Scientist: The target is an RNA polymerase sigma factor, with this sequence: MSRPNDVLGKSDAELVRLSLQNQDNFLFIVQRYETKLLRYIRRISGVSAEDAEDVLQEVFIKVYLKLNDFDPDLKFSSWIYRITHNQVISHYRRLKARPVGLALGENSQLIDSLISSLNLEADVELALLRADIYKVLNRLDEKYREVIVLKYFEDKNYREISDILKKPMGTVGTLLNKAKDKFRAEFERHKDIHVQFL

The starting minibinder is: SDIEAVKDALNALKADTGEESQNRIEAAIKRVAGSLKGKGDKKGEAQAKEIVKKIKEFKANADGSNDERIIQLIHIARLKRYLIHHLEAQ

A model of the two together, with the target as the first chain:
Amino acid sequence: MSRPNDVLGKSDAELVRLSLQNQDNFLFIVQRYETKLLRYIRRISGVSAEDAEDVLQEVFIKVYLKLNDFDPDLKFSSWIYRITHNQVISHYRRLKARPVGLALGENSQLIDSLISSLNLEADVELALLRADIYKVLNRLDEKYREVIVLKYFEDKNYREISDILKKPMGTVGTLLNKAKDKFRAEFERHKDIHVQFL
Amino acid sequence: SDIEAVKDALNALKADTGEESQNRIEAAIKRVAGSLKGKGDKKGEAQAKEIVKKIKEFKANADGSNDERIIQLIHIARLKRYLIHHLEAQ
Repeated sequence: MSRPNDVLGKSDAELVRLSLQNQDNFLFIVQRYETKLLRYIRRISGVSAEDAEDVLQEVFIKVYLKLNDFDPDLKFSSWIYRITHNQVISHYRRLKARPVGLALGENSQLIDSLISSLNLEADVELALLRADIYKVLNRLDEKYREVIVLKYFEDKNYREISDILKKPMGTVGTLLNKAKDKFRAEFERHKDIHVQFL
Repeated sequence: SDIEAVKDALNALKADTGEESQNRIEAAIKRVAGSLKGKGDKKGEAQAKEIVKKIKEFKANADGSNDERIIQLIHIARLKRYLIHHLEAQ
């Protein structure tokens, strides 16, 4: 029996149901999420494209094998992001890799949202720092970088972040506030160094 | 383009995993390998040949468990992404 050809527009819940009925339909989940999750892996870990692809393959195999364990009270996107986050931590926790200061192809509107939330719009040197935003993020402790990435680059709300990280919403709020303060401090340090060399 | 041919062939496999689709996709990626050989792209040619090899292994495993076959397709999807990354970098 051929697979359905009309999966465009179906919700995640519908794709999960189709995948549980016929395992071949799992490849539509792969197609929907591969680019998003590859980007997310690179944003939170800073690893090469090849290392991120290895992590992503492990993620999809784990998602496939655990699909029957998916809690339908969660958004599927939060569940697959949780598995991805856990896989990144497990895979790279033991490595001595330094964050890479490469541009991650960030949408300028997402960067503007982060800048606005930090009240940095009046800074005349902001254009110079936009190219270096990833350098500031890479200097943050991982827990602060993670919540900023989820909130401002993955466009997750507080409940989704709570579900992804398995932390209470109050804890997510506290982490985000601390992360913004740490970002501002690193931004001011980066700005001062940059100005000194102009 | 070779990038479009790779994307189209492997998206077709995701839509229809039957034998006719497998054969068509194998042939399409073989043509991409030949094109990359003609361009002197040894790395791209090797990557395309590895995809062909894995498609042949998937075809030969027609009696394998569904889990084995889906994991094979996930691996083929990863090889597609490697080749596309290589081609986009040129």

Colleague: All the structures and binding effects we discuss are computed predictions rather than measurements.

Scientist: Binder Ile74, in helix 4, rests against the target's Phe26, Phe60 and Ile61. So if I introduce I74F, does predicted binding go down?

Colleague: Yes, it drops. The variant has no reliable bound pose, so its contacts are unknown. A rigid aromatic ring may be too bulky for that hydrophobic patch. The starting design remains the parent, meaning the best so far, on which each variant is built.

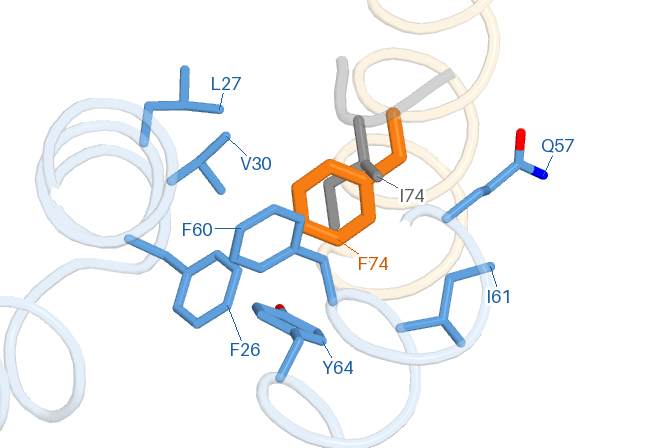
I74F is shown with the old side chain in gray, the new one in orange, and target residues including Phe26, Phe60 and Ile61 in blue. Throughout, dashed lines are the polar contacts of just the one model drawn; the text counts only contacts that most of the models share.

Scientist: Binder Asn66, also in helix 4, only grazes target Gln23 and Tyr64. Is predicted binding diminished in the N66F variant?

Colleague: Yes, diminished. The modelled complex is too uncertain to show where the ring goes. Possibly a large nonpolar group is hard to accommodate at this edge of the interface.

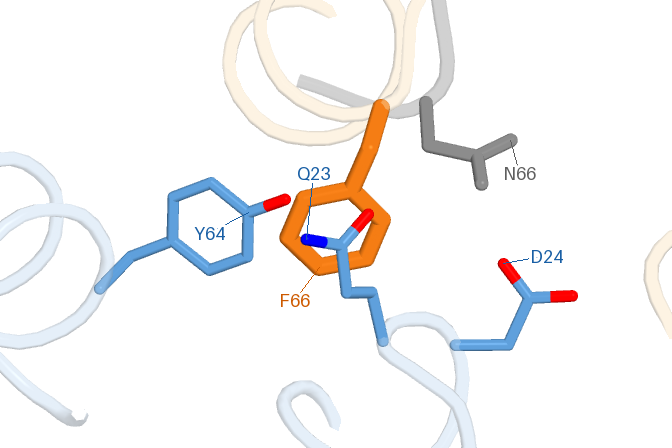
N66F is laid onto the parent's pose beside target Gln23, Asp24 and Tyr64.

Scientist: Back at binder Ile74, against target Phe26, Phe60 and Ile61, tell me what I74V does to affinity.

Colleague: Lowers it, according to the prediction, and no dependable pose emerges. Valine keeps the branching but is one carbon smaller. Since phenylalanine also does worse, I infer that this patch needs a particular size and shape as well as hydrophobicity.

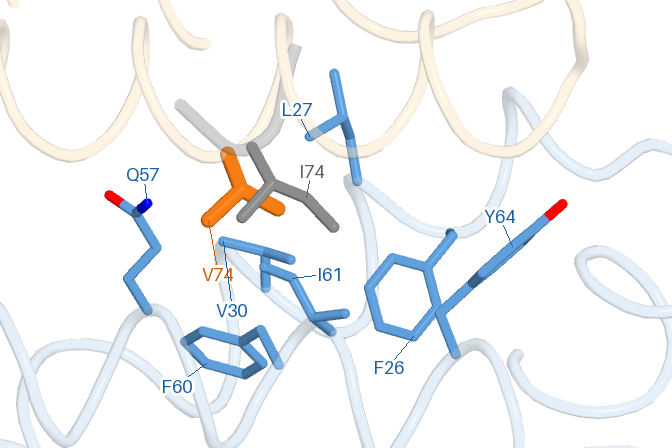
I74V is shown with target residues including Phe26, Phe60 and Ile61.

Scientist: Binder Arg81, in helix 4, lies against target Glu34 and Glu53 and forms salt bridges with both. If I introduce R81F, does predicted binding go down?

Colleague: Yes, it drops. The new contacts can't be assigned, but phenylalanine has no charge to offer either glutamate, so losing the salt bridges is a likely cause.

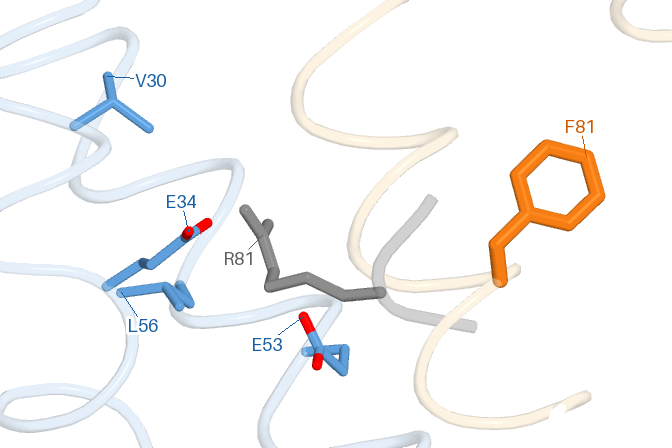
R81F is laid onto the parent's pose near target Val30, Glu34, Glu53 and Leu56.

Scientist: Binder Leu73, in helix 4, touches target Leu27. Is predicted binding diminished in the L73S variant?

Colleague: No, it is essentially undiminished, though the variant's placement on the target is uncertain. A small polar serine can hardly reproduce a contact between leucines, which tentatively suggests that this contact contributes little here. With no gain, the parent keeps Leu73.

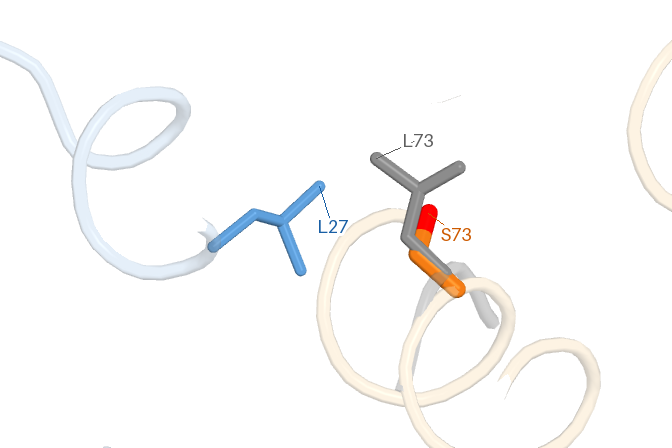
L73S is shown beside target Leu27.

Scientist: Binder Asp67, in helix 4, sits against target Tyr64 and hydrogen-bonds to it. Tell me what D67W does to affinity.

Colleague: Lowers it in the prediction, with no trustworthy pose to inspect. Tryptophan cannot accept a hydrogen bond as a carboxylate does, and it needs much more room. Either difference could be responsible.

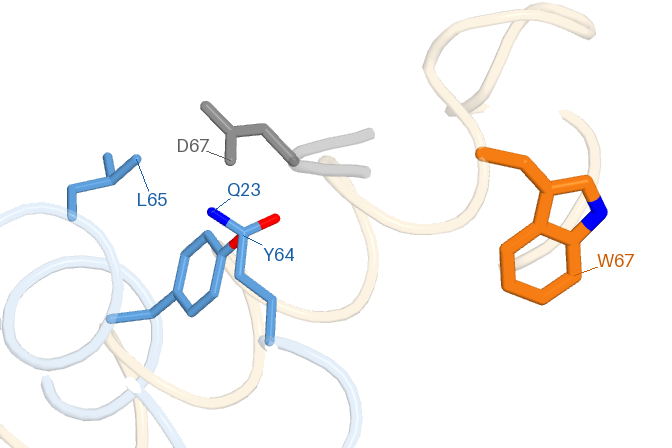
D67W is laid onto the parent's pose near target Gln23, Tyr64 and Leu65.

Scientist: Binder His75, in helix 4, leans on target Gln57. If I introduce H75L, does predicted binding go down?

Colleague: Yes, it drops. Where the leucine ends up is unresolved. My guess is that histidine's flat, polar ring suits a neighboring glutamine better than a branched hydrocarbon does.

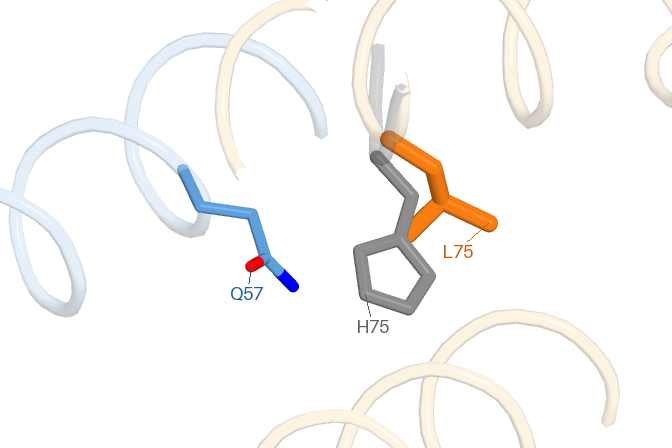
H75L is shown beside target Gln57.

Scientist: Binder Ile70, in helix 4, contacts target Gln23 and Tyr64. Is predicted binding diminished in the I70Y variant?

Colleague: Yes, diminished. No clear binding arrangement emerges, but tyrosine is considerably longer than isoleucine and may keep the helix from seating properly.

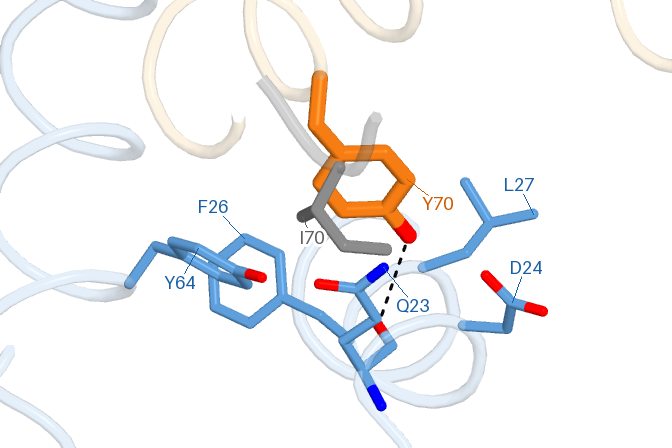
I70Y is shown with target Gln23, Asp24, Phe26, Leu27 and Tyr64.

Scientist: Over in helix 1, binder Lys14 touches target Leu27 and forms a salt bridge with target Glu34. Tell me what K14Y does to affinity.

Colleague: Raises it, by a large predicted margin. The tyrosine lies against target Val30, Gln31 and Glu34 and hydrogen-bonds to that glutamate. There is also a backbone hydrogen bond to target Arg3. The ring probably covers the target helix more fully while its hydroxyl preserves a polar link, more than repaying the lost salt bridge. This variant becomes the parent.

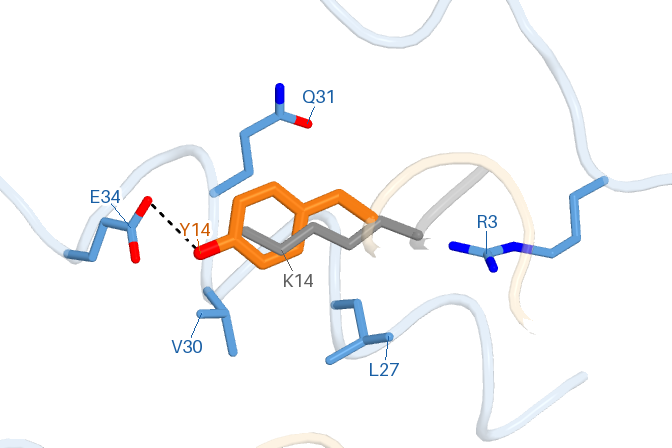
K14Y is shown with target Arg3, Leu27, Val30, Gln31 and Glu34.

Scientist: In that parent, binder Ile71 in helix 4 meets target Ile61. If I introduce I71V, does predicted binding go down?

Colleague: No, it holds about steady. Valine still reaches target Ile61, and binder Arg78 gains contact with target Glu53. The smaller hydrophobic side chain seems sufficient, but it brings no clear advantage and isn't carried forward.

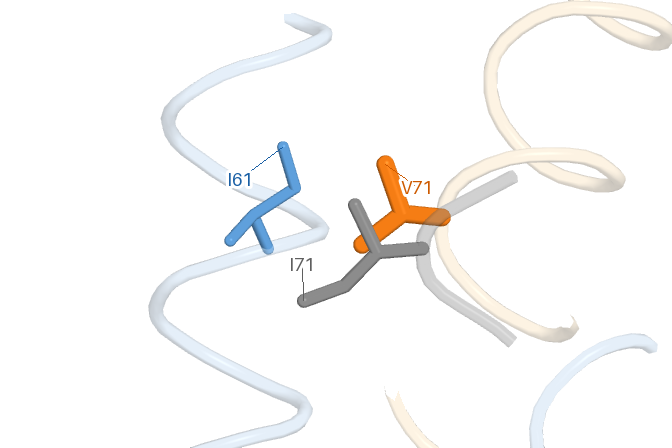
I71V is shown beside target Ile61.

Scientist: Binder Thr17, in a loop, hydrogen-bonds to target Asp24. Is predicted binding diminished in the T17D variant?

Colleague: Yes, diminished. In place of that hydrogen bond, a negative charge now sits close to target Asp24, and the two probably repel. Binder Tyr14 also loses its packing against target Val30 and Glu34, so the disturbance appears to spread to helix 1.

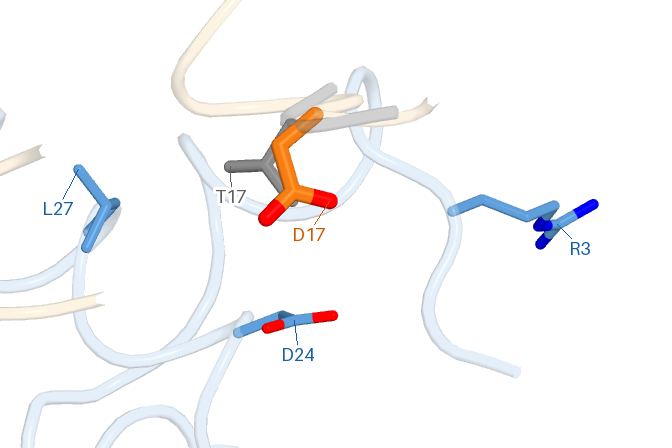
T17D is shown with target Arg3, Asp24 and Leu27.

Scientist: In the current parent, binder Asn66 hydrogen-bonds to target Gln23. Tell me what N66S does to affinity.

Colleague: Leaves it about unchanged in the prediction. Serine bonds to the same glutamine, and binder Arg78 picks up a hydrogen bond to target Gln57. One small polar residue apparently stands in for another. The parent keeps its asparagine.

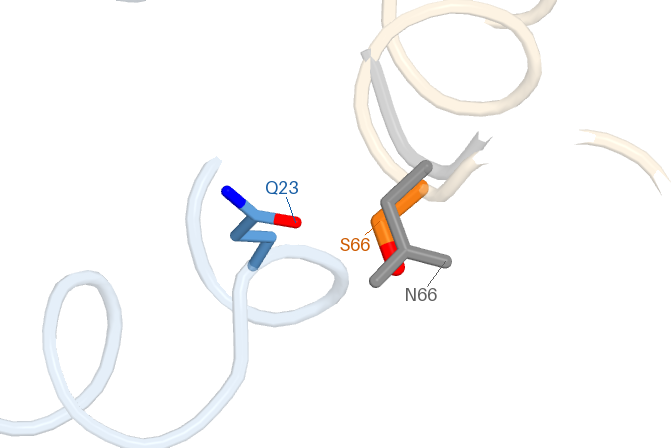
N66S is shown beside target Gln23.

Scientist: Binder Ile70 still contacts target Gln23 and Tyr64. If I introduce I70Y now that K14Y is present, does predicted binding go down?

Colleague: Yes, it drops sharply. The new tyrosine presses against target Phe26, Leu27 and Tyr64 and hydrogen-bonds to the backbone of target Phe60. Binder Ile74 gains target Gln57 but loses target Phe26, binder Leu73 leaves target Leu27, and binder Thr17 loses its bond to target Asp24. The ring seems to make its own contacts by displacing others that together matter more.

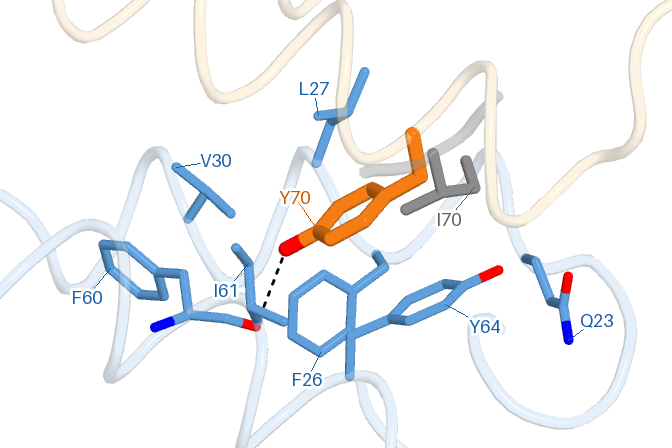
I70Y is shown with target residues including Phe26, Leu27, Phe60 and Tyr64.

Scientist: Return to binder Asn66 and its hydrogen bond to target Gln23. On this parent, is predicted binding diminished in the N66F variant?

Colleague: Yes, greatly diminished, and again the binder can't be placed with any certainty. Phenylalanine's side chain cannot supply that hydrogen bond, and its bulk may interfere too, since it also hurts the starting design, where the contact is faint.

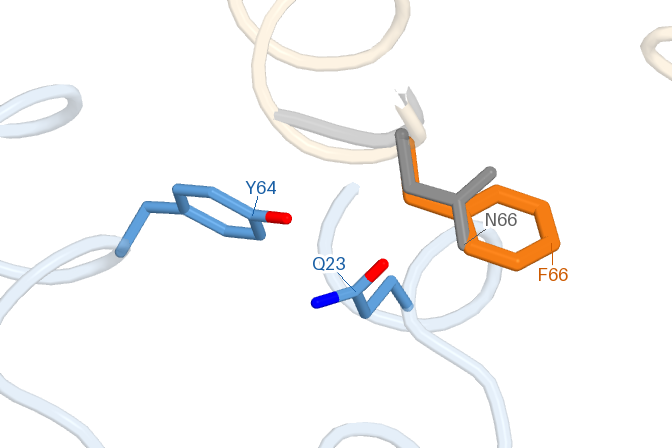
N66F is shown with target Gln23 and Tyr64.

Scientist: For that same binder asparagine, bonded to target Gln23, tell me what N66H does to affinity.

Colleague: Leaves the computed affinity much as it is, so the parent stays. Histidine keeps the hydrogen bond and also nestles against target Gln23. A ring can evidently fit, and what the tolerated residues share is a polar group able to bond with that glutamine.

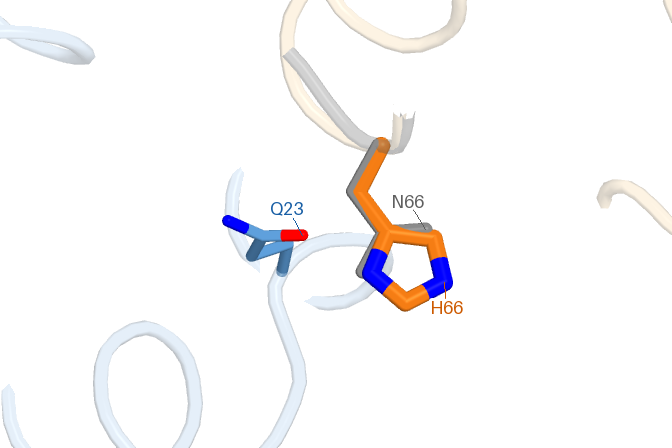
N66H is shown beside target Gln23.

Scientist: Binder Ala15, in helix 1, just brushes target Arg3 and Phe28. If I introduce A15K, does predicted binding go down?

Colleague: No, it holds roughly steady. Lysine makes only glancing contact with target Arg3, Asn5 and Phe28. It probably remains mostly in solvent, where its length and charge matter little. The mutation isn't kept.

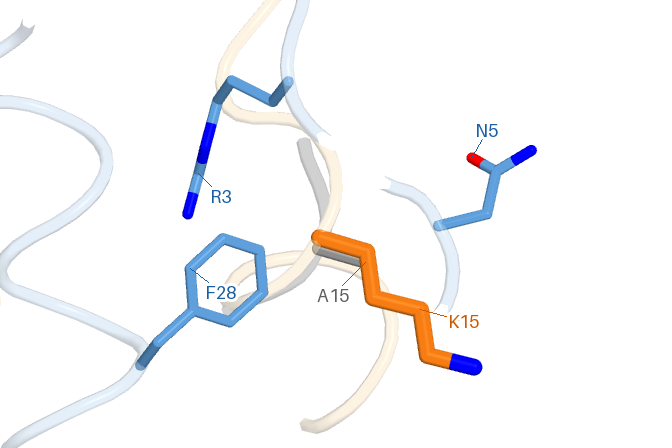
A15K is shown with target Arg3, Asn5 and Phe28.

Scientist: Binder Arg81 still forms salt bridges with target Glu34 and Glu53. Is predicted binding diminished in the R81M variant?

Colleague: Yes, diminished. Methionine touches target Glu34 and Leu38 but forms neither bridge. Binder His85 loses its hydrogen bond to target Glu53, and binder Tyr14 loses packing against target Val30 and Glu34. New contacts from binder Arg78 to target Glu53 and binder His85 to target Ala49 don't appear to compensate. Together with R81F, this suggests the position needs its positive charge.

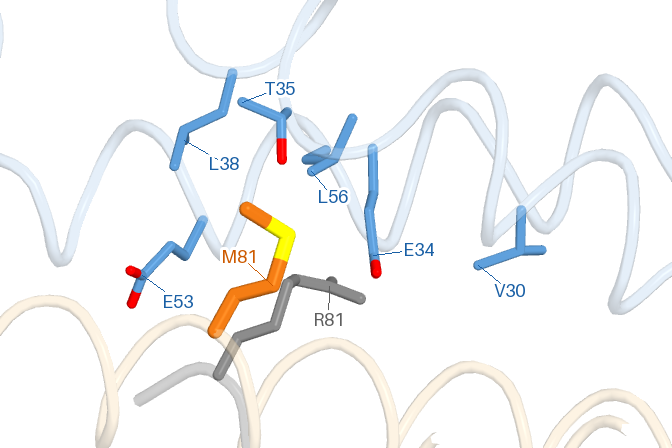
R81M is shown with target residues including Glu34, Leu38 and Glu53.

Scientist: Binder Arg78, in helix 4, forms a salt bridge with target Asp54 and rests on target Gln57. Tell me what R78K does to affinity.

Colleague: Raises it, as modelled. Lysine keeps both interactions, and adds packing against target Glu53 and a hydrogen bond to target Gln57. Binder Ile74 also gains contact with that glutamine. The more compact charged tip may let the helix settle better, although similar contacts appear in variants that don't improve, so they are only a partial explanation. This variant becomes the parent.

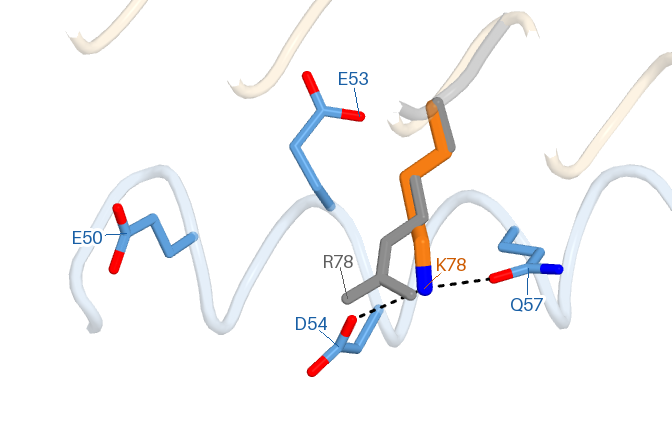
R78K is shown with target Glu50, Glu53, Asp54 and Gln57.

Scientist: Which design ranks highest overall?

Colleague: K14Y+R78K, which is predicted to bind far better than the start and has a confidently modelled interface. Its sequence is: SDIEAVKDALNALYADTGEESQNRIEAAIKRVAGSLKGKGDKKGEAQAKEIVKKIKEFKANADGSNDERIIQLIHIAKLKRYLIHHLEAQ

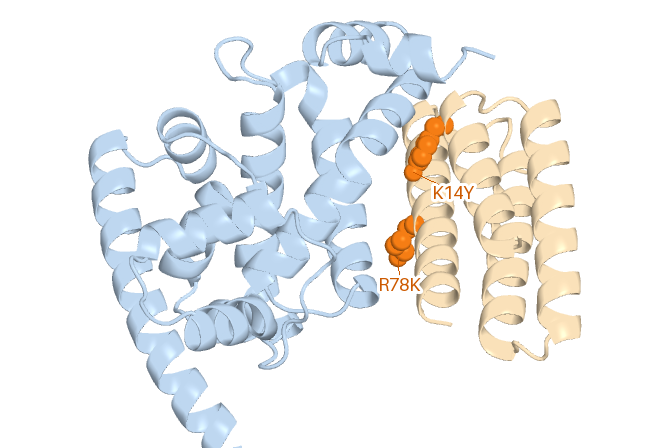
The whole complex is shown with the target in pale blue, the binder in pale orange, and the K14Y+R78K side chains as orange spheres.

Scientist: So what does this target want from a binder?

Colleague: The predictions favor an interface carried mainly by helix 4, with closely fitted hydrophobic residues followed by positive charges. Isoleucine is preferred at binder position 74, against target Phe26, Phe60 and Ile61, and at binder position 70, beside target Tyr64. Further along, binder Lys78 pairs with target Asp54, and binder Arg81 with target Glu34 and Glu53. From helix 1, binder Tyr14 supplies a ring and a hydroxyl, and gives the largest predicted gain.

Around these, the predictions favor polar partners: binder Thr17 for target Asp24, binder Asp67 for target Tyr64, binder His75 for target Gln57, and asparagine, serine or histidine at binder position 66 for target Gln23. Binder positions 15, 71 and, less certainly, 73 tolerate the substitutions tried.

On the binder, they disfavor bulky aromatics at 66, 67, 70 and 74, shrinking Ile74 to valine, leucine at 75, a negative charge at 17, and a nonpolar replacement for Arg81.